# Design review: a nanobody against a DUF4258 domain-containing protein

Target sequence: MNKIRFEVRSTLDVMIRTTEEYWELITELKHPIIKKYENEVKETLQDPDEVRVSKKDSTVFLYYKQYRRLKMRYICVLTKRLNSEGFIISAYLADKIKKGNIIWQKKS

Starting nanobody, numbered sequentially along the chain: QVQLVESGGGLVQPGGSLRLSCVASGFTLSSNRNTFVGWFRQAPGKEREGLSLISAFSDSVTSYSDSVKGRFTISRDNAKNTVYLQMNSLKPEDTAVYYCVAMFLVDDDIDNYWGQGTQVTVSS

The predicted pose of the binder on its target:
């Protein structure tokens, strides 16, 4: 069952998607706590505080958003971009932003 | 050690077809849930272009760039530990070195392993 679970337009104007099967991999095996934050993952892609590009792979983008209700922790959504499309390859909670080079920041 | 070996490139006339193969060793496609395999190409004087992706663990997670959508098809054969790129309706602008890449998610970061590349030339 490889249906698209959701697809959102990111702040970089990239259509980013995940499938039911891959979301299950993330939420059942890699980062179970993310299972209850699906809406925040979507929000982090659509309205992040910051977007970075991977130092190891220029097609990998990290979307970060800080959440007060998560004790000021960040949701990080790691994506793989192919032109104007992208996939979620991981999502997790982080205490601070450490990875990648900044390419976009929200205006305050 | 992870290795990828591309084959199937060559010279072909416009409108023709080629099938590229990417044989993986050092890991098993069907047992690697955190891996994508993709095809990229680079023409002389141009930046590298991503063409297609497939999940190593699920057939339905595929993507194509607009420049090849409808003409190229990515597929996987787990028994042979191989990913394919079927290229149809080839055009001179498809002339490039084609690379297979395995993309592993390790500790919430990504490690890429690239093949050596195979030349595709589309010319009359």
């Amino acid at each position: 069952m490889n249906k698209i679970r959701f697809e959102v337009r990111s702040t970089l104007d990239v259509m980013i998607r995940t499938t039911e099967e891959y979301w299950e991999l993330i939420t059942e095996l890699k980062h179970p706590i993310i299972k209850k934050y699906e809406n925040e993952v979507k929000e982090t892609l659509q309205d992040p505080d910051e977007v970075r590009v991977s130092k190891k792979d220029s097609t990998v983008f990290l979307y970060y958003k800080q959440y007060r209700r998560l004790k000021m922790r960040y949701i990080c959504v790691l994506t793989k971009r192919l032109n104007s499309e992208g996939f979620i390859i991981s999502a997790y909670l982080a205490d601070k932003i450490k990875k990648g080079n900044i390419i976009w920041q929200k205006k305050s | 050690q992870v290795q990828l070996v591309e084959s199937g490139g060559g010279l072909v006339q416009p409108g023709g077809s080629l099938r590229l193969s990417c044989v993986a060793s050092g890991f098993t496609l069907s047992s690697n849930r955190n891996t994508f395999v993709g095809w990229f190409r680079q023409a002389p004087g141009k930046e590298r272009e991503g063409l297609s992706l497939i999940s190593a663990f699920s057939d339905s997670v595929t993507s194509y760039s607009d420049s090849v959508k409808g003409r190229f098809t990515i597929s996987r054969d787990n028994a042979k530990n191989t990913v394919y790129l079927q290229m149809n309706s080839l055009k001179p602008e498809d002339t490039a070195v084609y690379y297979c890449v395995a993309m592993f998610l390790v500790d919430d970061d990504i490690d890429n392993y690239w093949g050596q590349g195979t030349q595709v030339t589309v010319s009359s």

All structures and binding changes below were computed by a prediction model, and none was measured.

## Trial 1

The starting nanobody, the first reference, received F to Y at position 36, F to L at 57, D to I at 107 and D to E at 108. F36 had rested against target Y22 and I89, and F57 against target E21. Both aspartates had backbone hydrogen bonds to target K99, while D108 also engaged target H31, S90 and Y92.

These mutations made predicted binding weaker. The variant could not be placed reliably, leaving the cause unclear.

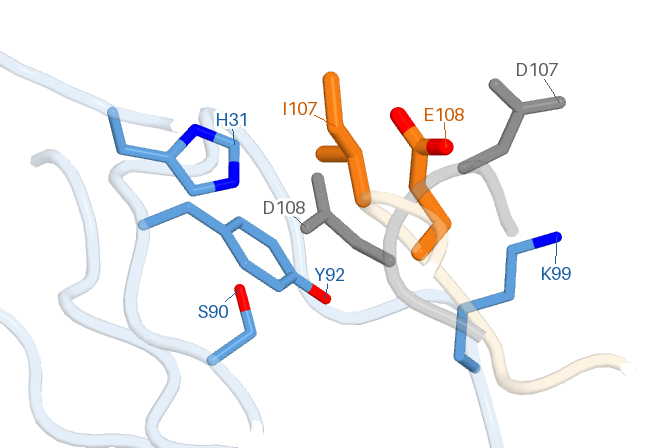
D to E at 108 and D to I at 107 (old side chains gray, new orange) appear beside target H31, S90, Y92 and K99 (blue). The close-ups each come from a single predicted structure, whose polar contacts are dashed; the text follows the consensus of the predictions, so the two can differ.

## Trial 2

I to R at position 110 replaced a CDR3 side chain lying against target V60.

The model indicated a weakened interface and gave no dependable pose. A long, charged arginine probably suited this nonpolar contact poorly.

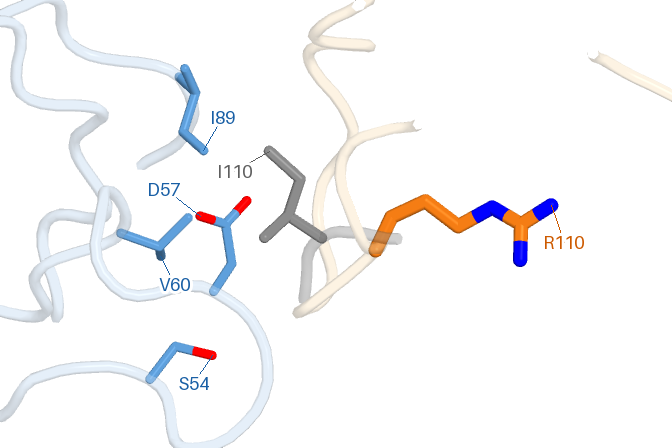
I to R at 110 is shown with target S54, D57, V60 and I89.

## Trial 3

This trial combined F to V at position 57, S to R at 60, T to Y at 62 and D to F at 109. F57 had touched target E21, S60 and T62 had hydrogen-bonded to target N2 and R17 respectively, and D109 had formed a salt bridge with target K56.

Following these mutations, the modelled complex was less stable and its geometry uncertain. Losing the charge pair may have contributed.

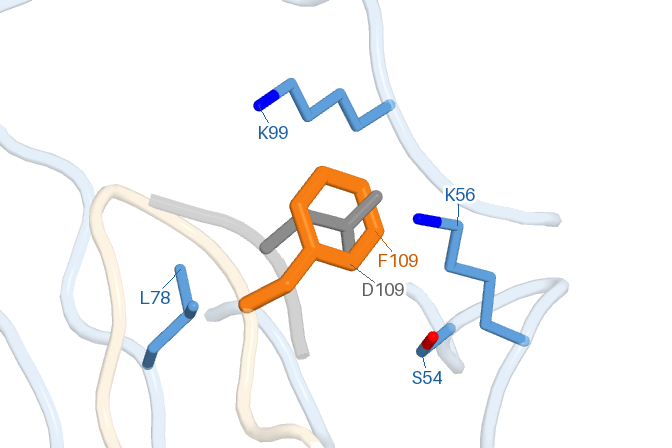
D to F at 109 is shown with target S54, K56, L78 and K99.

## Trial 4

D to L at position 109 changed only the aspartate paired with target K56.

Once leucine was introduced, the predicted interaction weakened. No reliable arrangement emerged, but leucine is close to aspartate in size, which suggested that the missing carboxylate mattered.

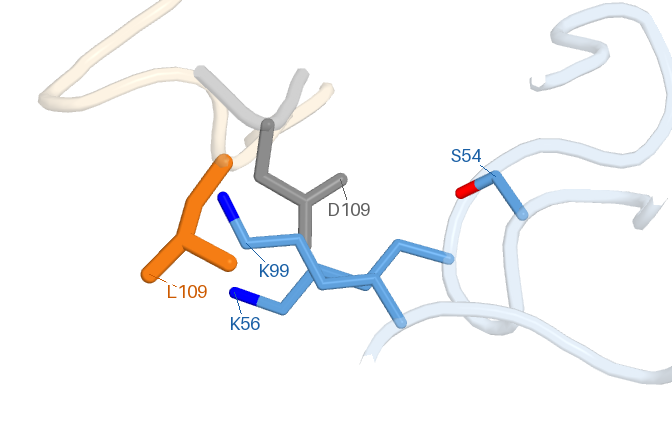
D to L at 109 appears beside target S54, K56 and K99.

## Trial 5

The mutations were F to S at position 36, S to R at 60, L to G at 105 and I to P at 110. On the target, F36 had contacted Y22 and I89, S60 had bonded to N2, L105 had met I89, and I110 had met V60.

Predicted affinity went down, and the binder's placement was unresolved. Stripping hydrophobic side chains from around target I89 was one plausible cause.

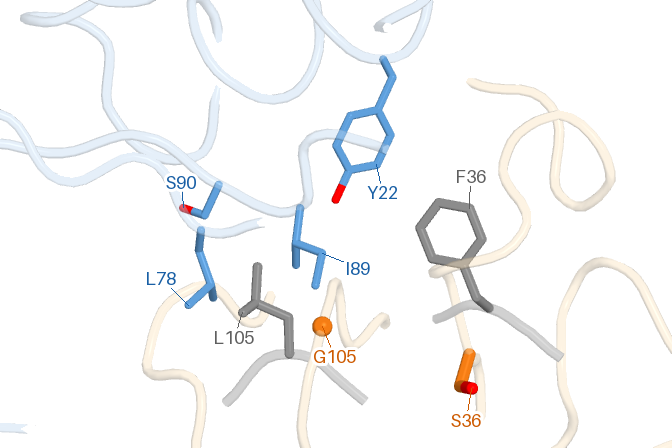
L to G at 105 and F to S at 36 are shown with target Y22, L78, I89 and S90.

## Trial 6

This variant carried N to F at position 34, S to A at 58, D to G at 107 and D to I at 108. N34 had grazed target L25 and K30. S58 had hydrogen-bonded to target N2 and E21, and the aspartates between them to target H31, S90 and K99.

Interaction was predicted to be disfavoured. Without a trustworthy structure, the loss could not be traced to any one mutation.

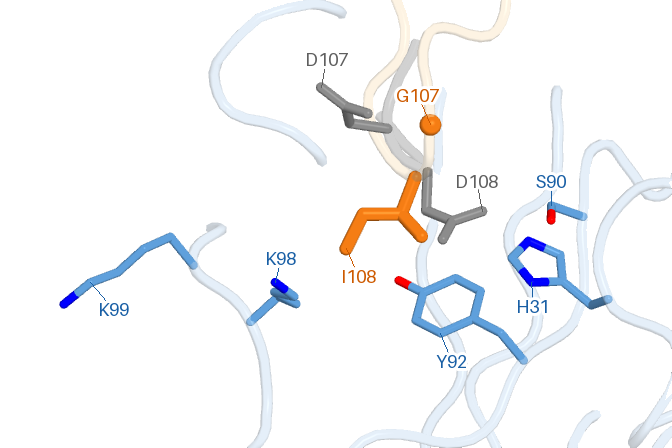
D to I at 108 and D to G at 107 appear near target H31, S90, Y92 and K99.

## Trial 7

F to W at position 57 came with S to V at 58, D to T at 108 and N to D at 112. F57 and S58 had contacted target E21, D108 had bonded to target H31, S90 and K99, and N112 to target D57.

The set made computed binding weaker, with no settled pose. Repulsion between binder D112 and target D57 was a possible contributor.

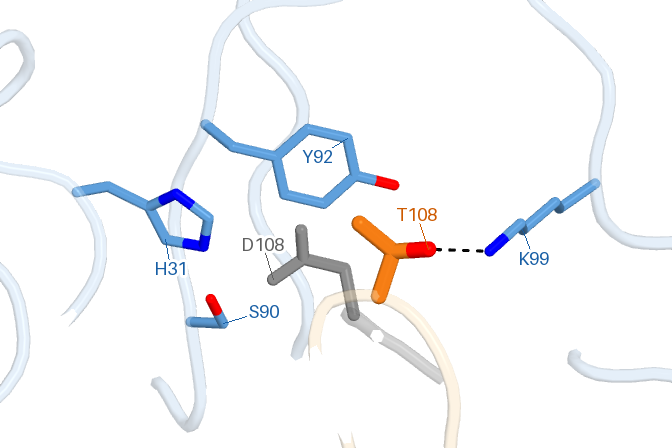
D to T at 108 is shown with target H31, S90, Y92 and K99.

## Trial 8

I to V at position 110 trimmed one carbon from the side chain against target V60.

The model reported a much stronger interface, and this variant became the reference. V110 kept that contact and also touched target D57. In CDR2, S55 now met target Y22 and F57 met target L25 and L29, while side-chain hydrogen bonds from S58 to target E21 and from S60 to target N2 disappeared. The smaller branched residue may have let the binder settle differently, giving F57 hydrophobic partners.

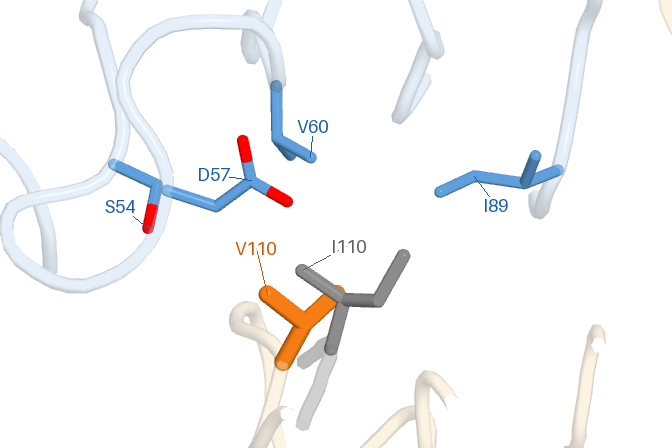
I to V at 110 appears beside target S54, D57, V60 and I89.

## Trial 9

V to I at position 61 enlarged a CDR2 residue that had only brushed target N2 and F87.

Following this mutation, the complex was predicted to be less stable. I61 lay against target T19 and F87, and F57 gained target E21 and Y22. However, F57 lost target L29 and S55 lost target Y22. The extra bulk may have nudged CDR2 out of its better seating.

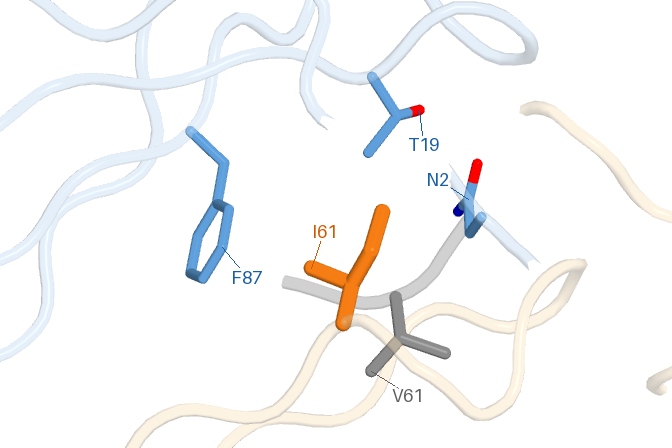
V to I at 61 is shown with target N2, T19 and F87.

## Trial 10

V to A at position 110 shortened the side chain touching target D57 and V60.

Once alanine was introduced, the computed interaction weakened sharply, and no pose could be trusted. Alanine was probably too small for a space that valine fitted better than isoleucine or arginine.

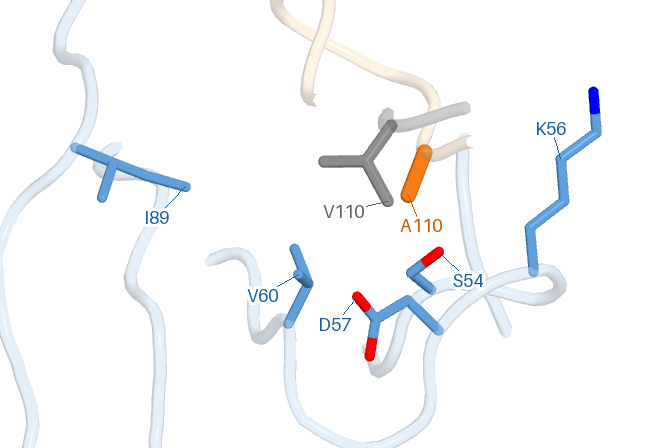
V to A at 110 is shown with target K56, D57, V60 and I89.

## Trial 11

The mutations were R to K at position 33, S to H at 58, S to T at 60 and D to E at 109. R33 had lain along target L25 and L29, and S58 against target E21. S60 had hydrogen-bonded to target N2, T19 and Y22, and D109 had bonded to target S54 while touching target K56.

Predicted affinity went down. H58 hydrogen-bonded to target E21, but K33 kept only target L25, T60 merely rested against target M1 and N2, and E109 switched to a salt bridge with target K99. The new contacts apparently did not compensate for those surrendered.

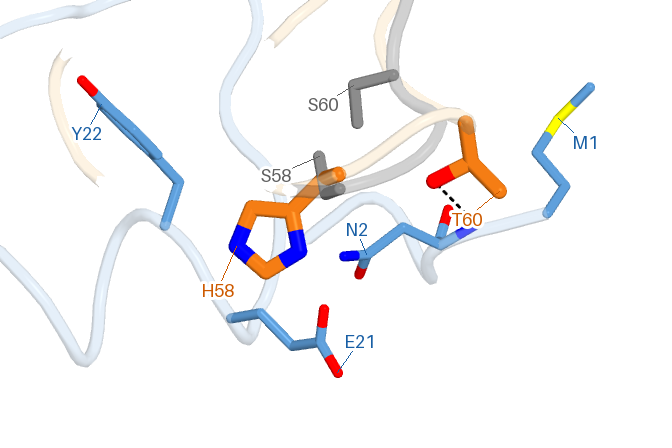
S to T at 60 and S to H at 58 appear with target M1, N2, E21 and Y22, the old binder overlaid on the new pose.

## Trial 12

This trial joined S to N at position 31, N to D at 34, D to E at 107 and D to G at 108. S31 had no steady partner, N34 had hydrogen-bonded to target K30, D107 had skimmed target K99, and D108 had leaned on target Y92 and K99.

Interaction was predicted to be favoured, and all four mutations entered the reference. D34 formed a salt bridge with target K30. N31 still lacked a steady partner, E107 and G108 made only glancing contacts, and binder D66 lost target N83. The new charge pair was a plausible explanation, as was extra loop flexibility from glycine, but neither was tested alone.

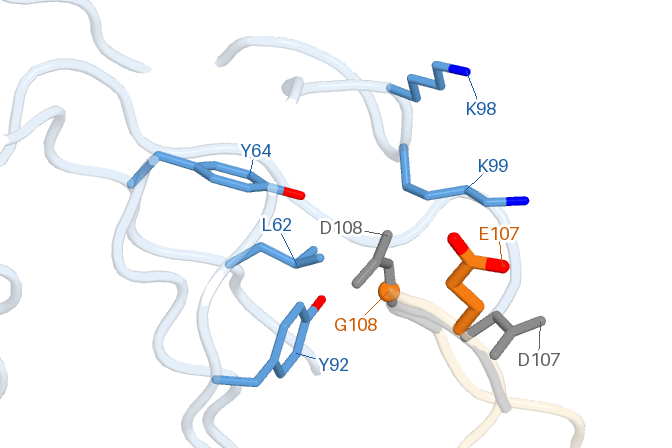
D to G at 108 and D to E at 107 are shown with target L62, Y64, Y92 and K99.

## Trial 13

D to W at position 111 replaced an aspartate salt-bridged to target K56.

The mutation made predicted binding far weaker and left the pose undetermined. Lost charge, added bulk or both could have been responsible.

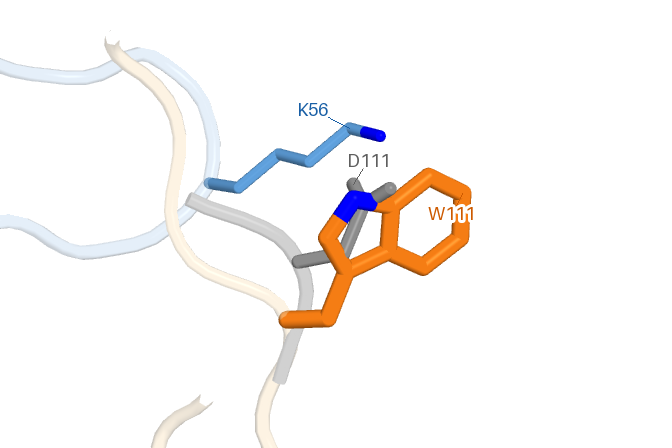
D to W at 111 appears beside target K56.

## Trial 14

L to I at position 105 moved the branch point of a side chain resting on target I89.

The model indicated a strengthened interface, and I105 joined the reference. It still met target I89, so the contacts did not explain the gain. Branching nearer the backbone may have steadied CDR3.

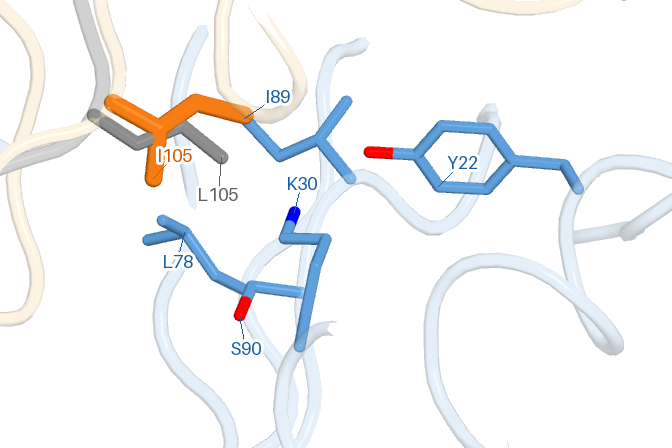
L to I at 105 is shown with target Y22, L78, I89 and S90.

## Trial 15

D to L at position 109 was tried on the updated reference, where D109 hydrogen-bonded to target S54 and lay against target K56.

Following the mutation, the modelled complex was far less stable and lacked a credible pose. Together with trial 4, this suggested that the site needed a polar partner in either background.

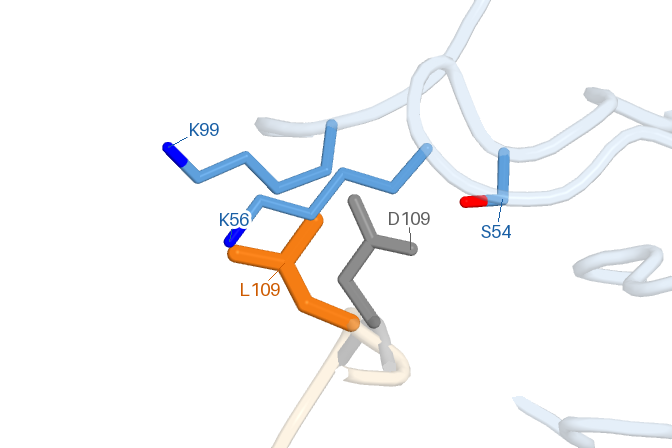
D to L at 109 is shown with target S54, K56 and K99.

## Trial 16

R to W at position 33 accompanied T to N at 62, M to P at 103 and D to S at 111. On the target, R33 had contacted L25 and L29, T62 had engaged R17 and F87, M103 had touched K80 and I89, and D111 had paired with K56.

Once these were introduced, the predicted interaction weakened greatly, and new contacts could not be assigned. Losing the D111 charge, as in trial 13, or distorting the backbone with proline may have contributed.

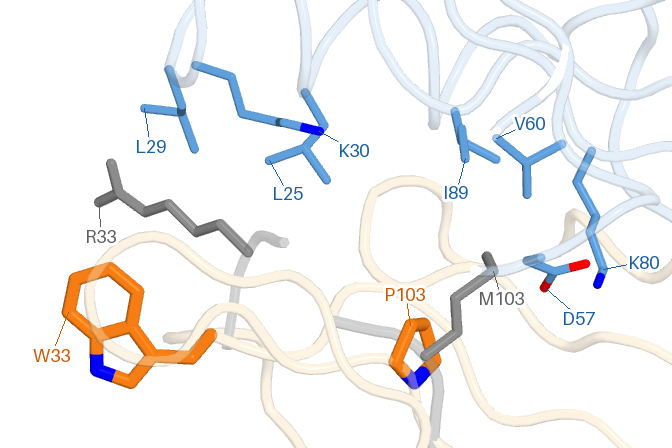
R to W at 33 and M to P at 103, overlaid on the reference pose, appear with target L25, L29, K80 and I89.

## The best design and what this target wants

The trial 14 variant was best overall, with a confidently modelled interface and far better predicted binding than the start. It carried N31, D34, I105, E107, G108 and V110.

Final nanobody: QVQLVESGGGLVQPGGSLRLSCVASGFTLSNNRDTFVGWFRQAPGKEREGLSLISAFSDSVTSYSDSVKGRFTISRDNAKNTVYLQMNSLKPEDTAVYYCVAMFIVEGDVDNYWGQGTQVTVSS

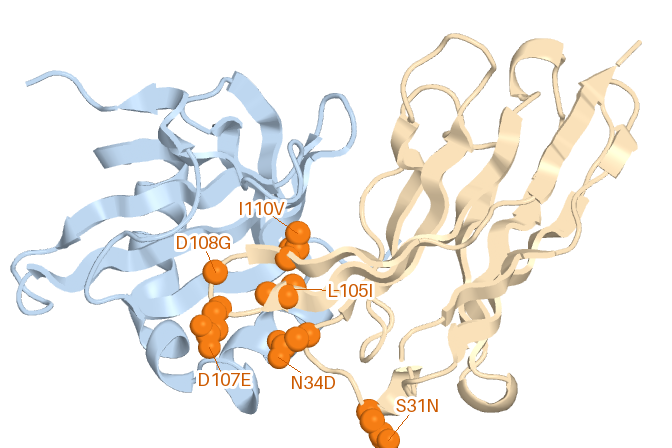
The final complex shows the target in pale blue and the binder in pale orange, with mutated side chains as orange spheres.

In CDR3, the predictions favoured compact, branched hydrophobic residues: valine at 110 against target V60 and isoleucine at 105 against target I89. They also favoured aspartates at 109 and 111, beside target S54 and K56. Single mutations supported each of these preferences.

Other support was less direct. Binder F36 and M103 helped cover target I89, R33 and F57 lay over target L25 and L29, acidic D34 paired with target K30, and N112 bonded to target D57. Binder residues 59 to 63 supplied hydrogen bonds, many through the backbone, to target N2, R17, T19, E21 and E85.

The predictions disfavoured alanine or arginine at binder position 110, hydrophobic replacements at 109 or 111, and isoleucine in place of valine at 61, even though it made fuller local contact.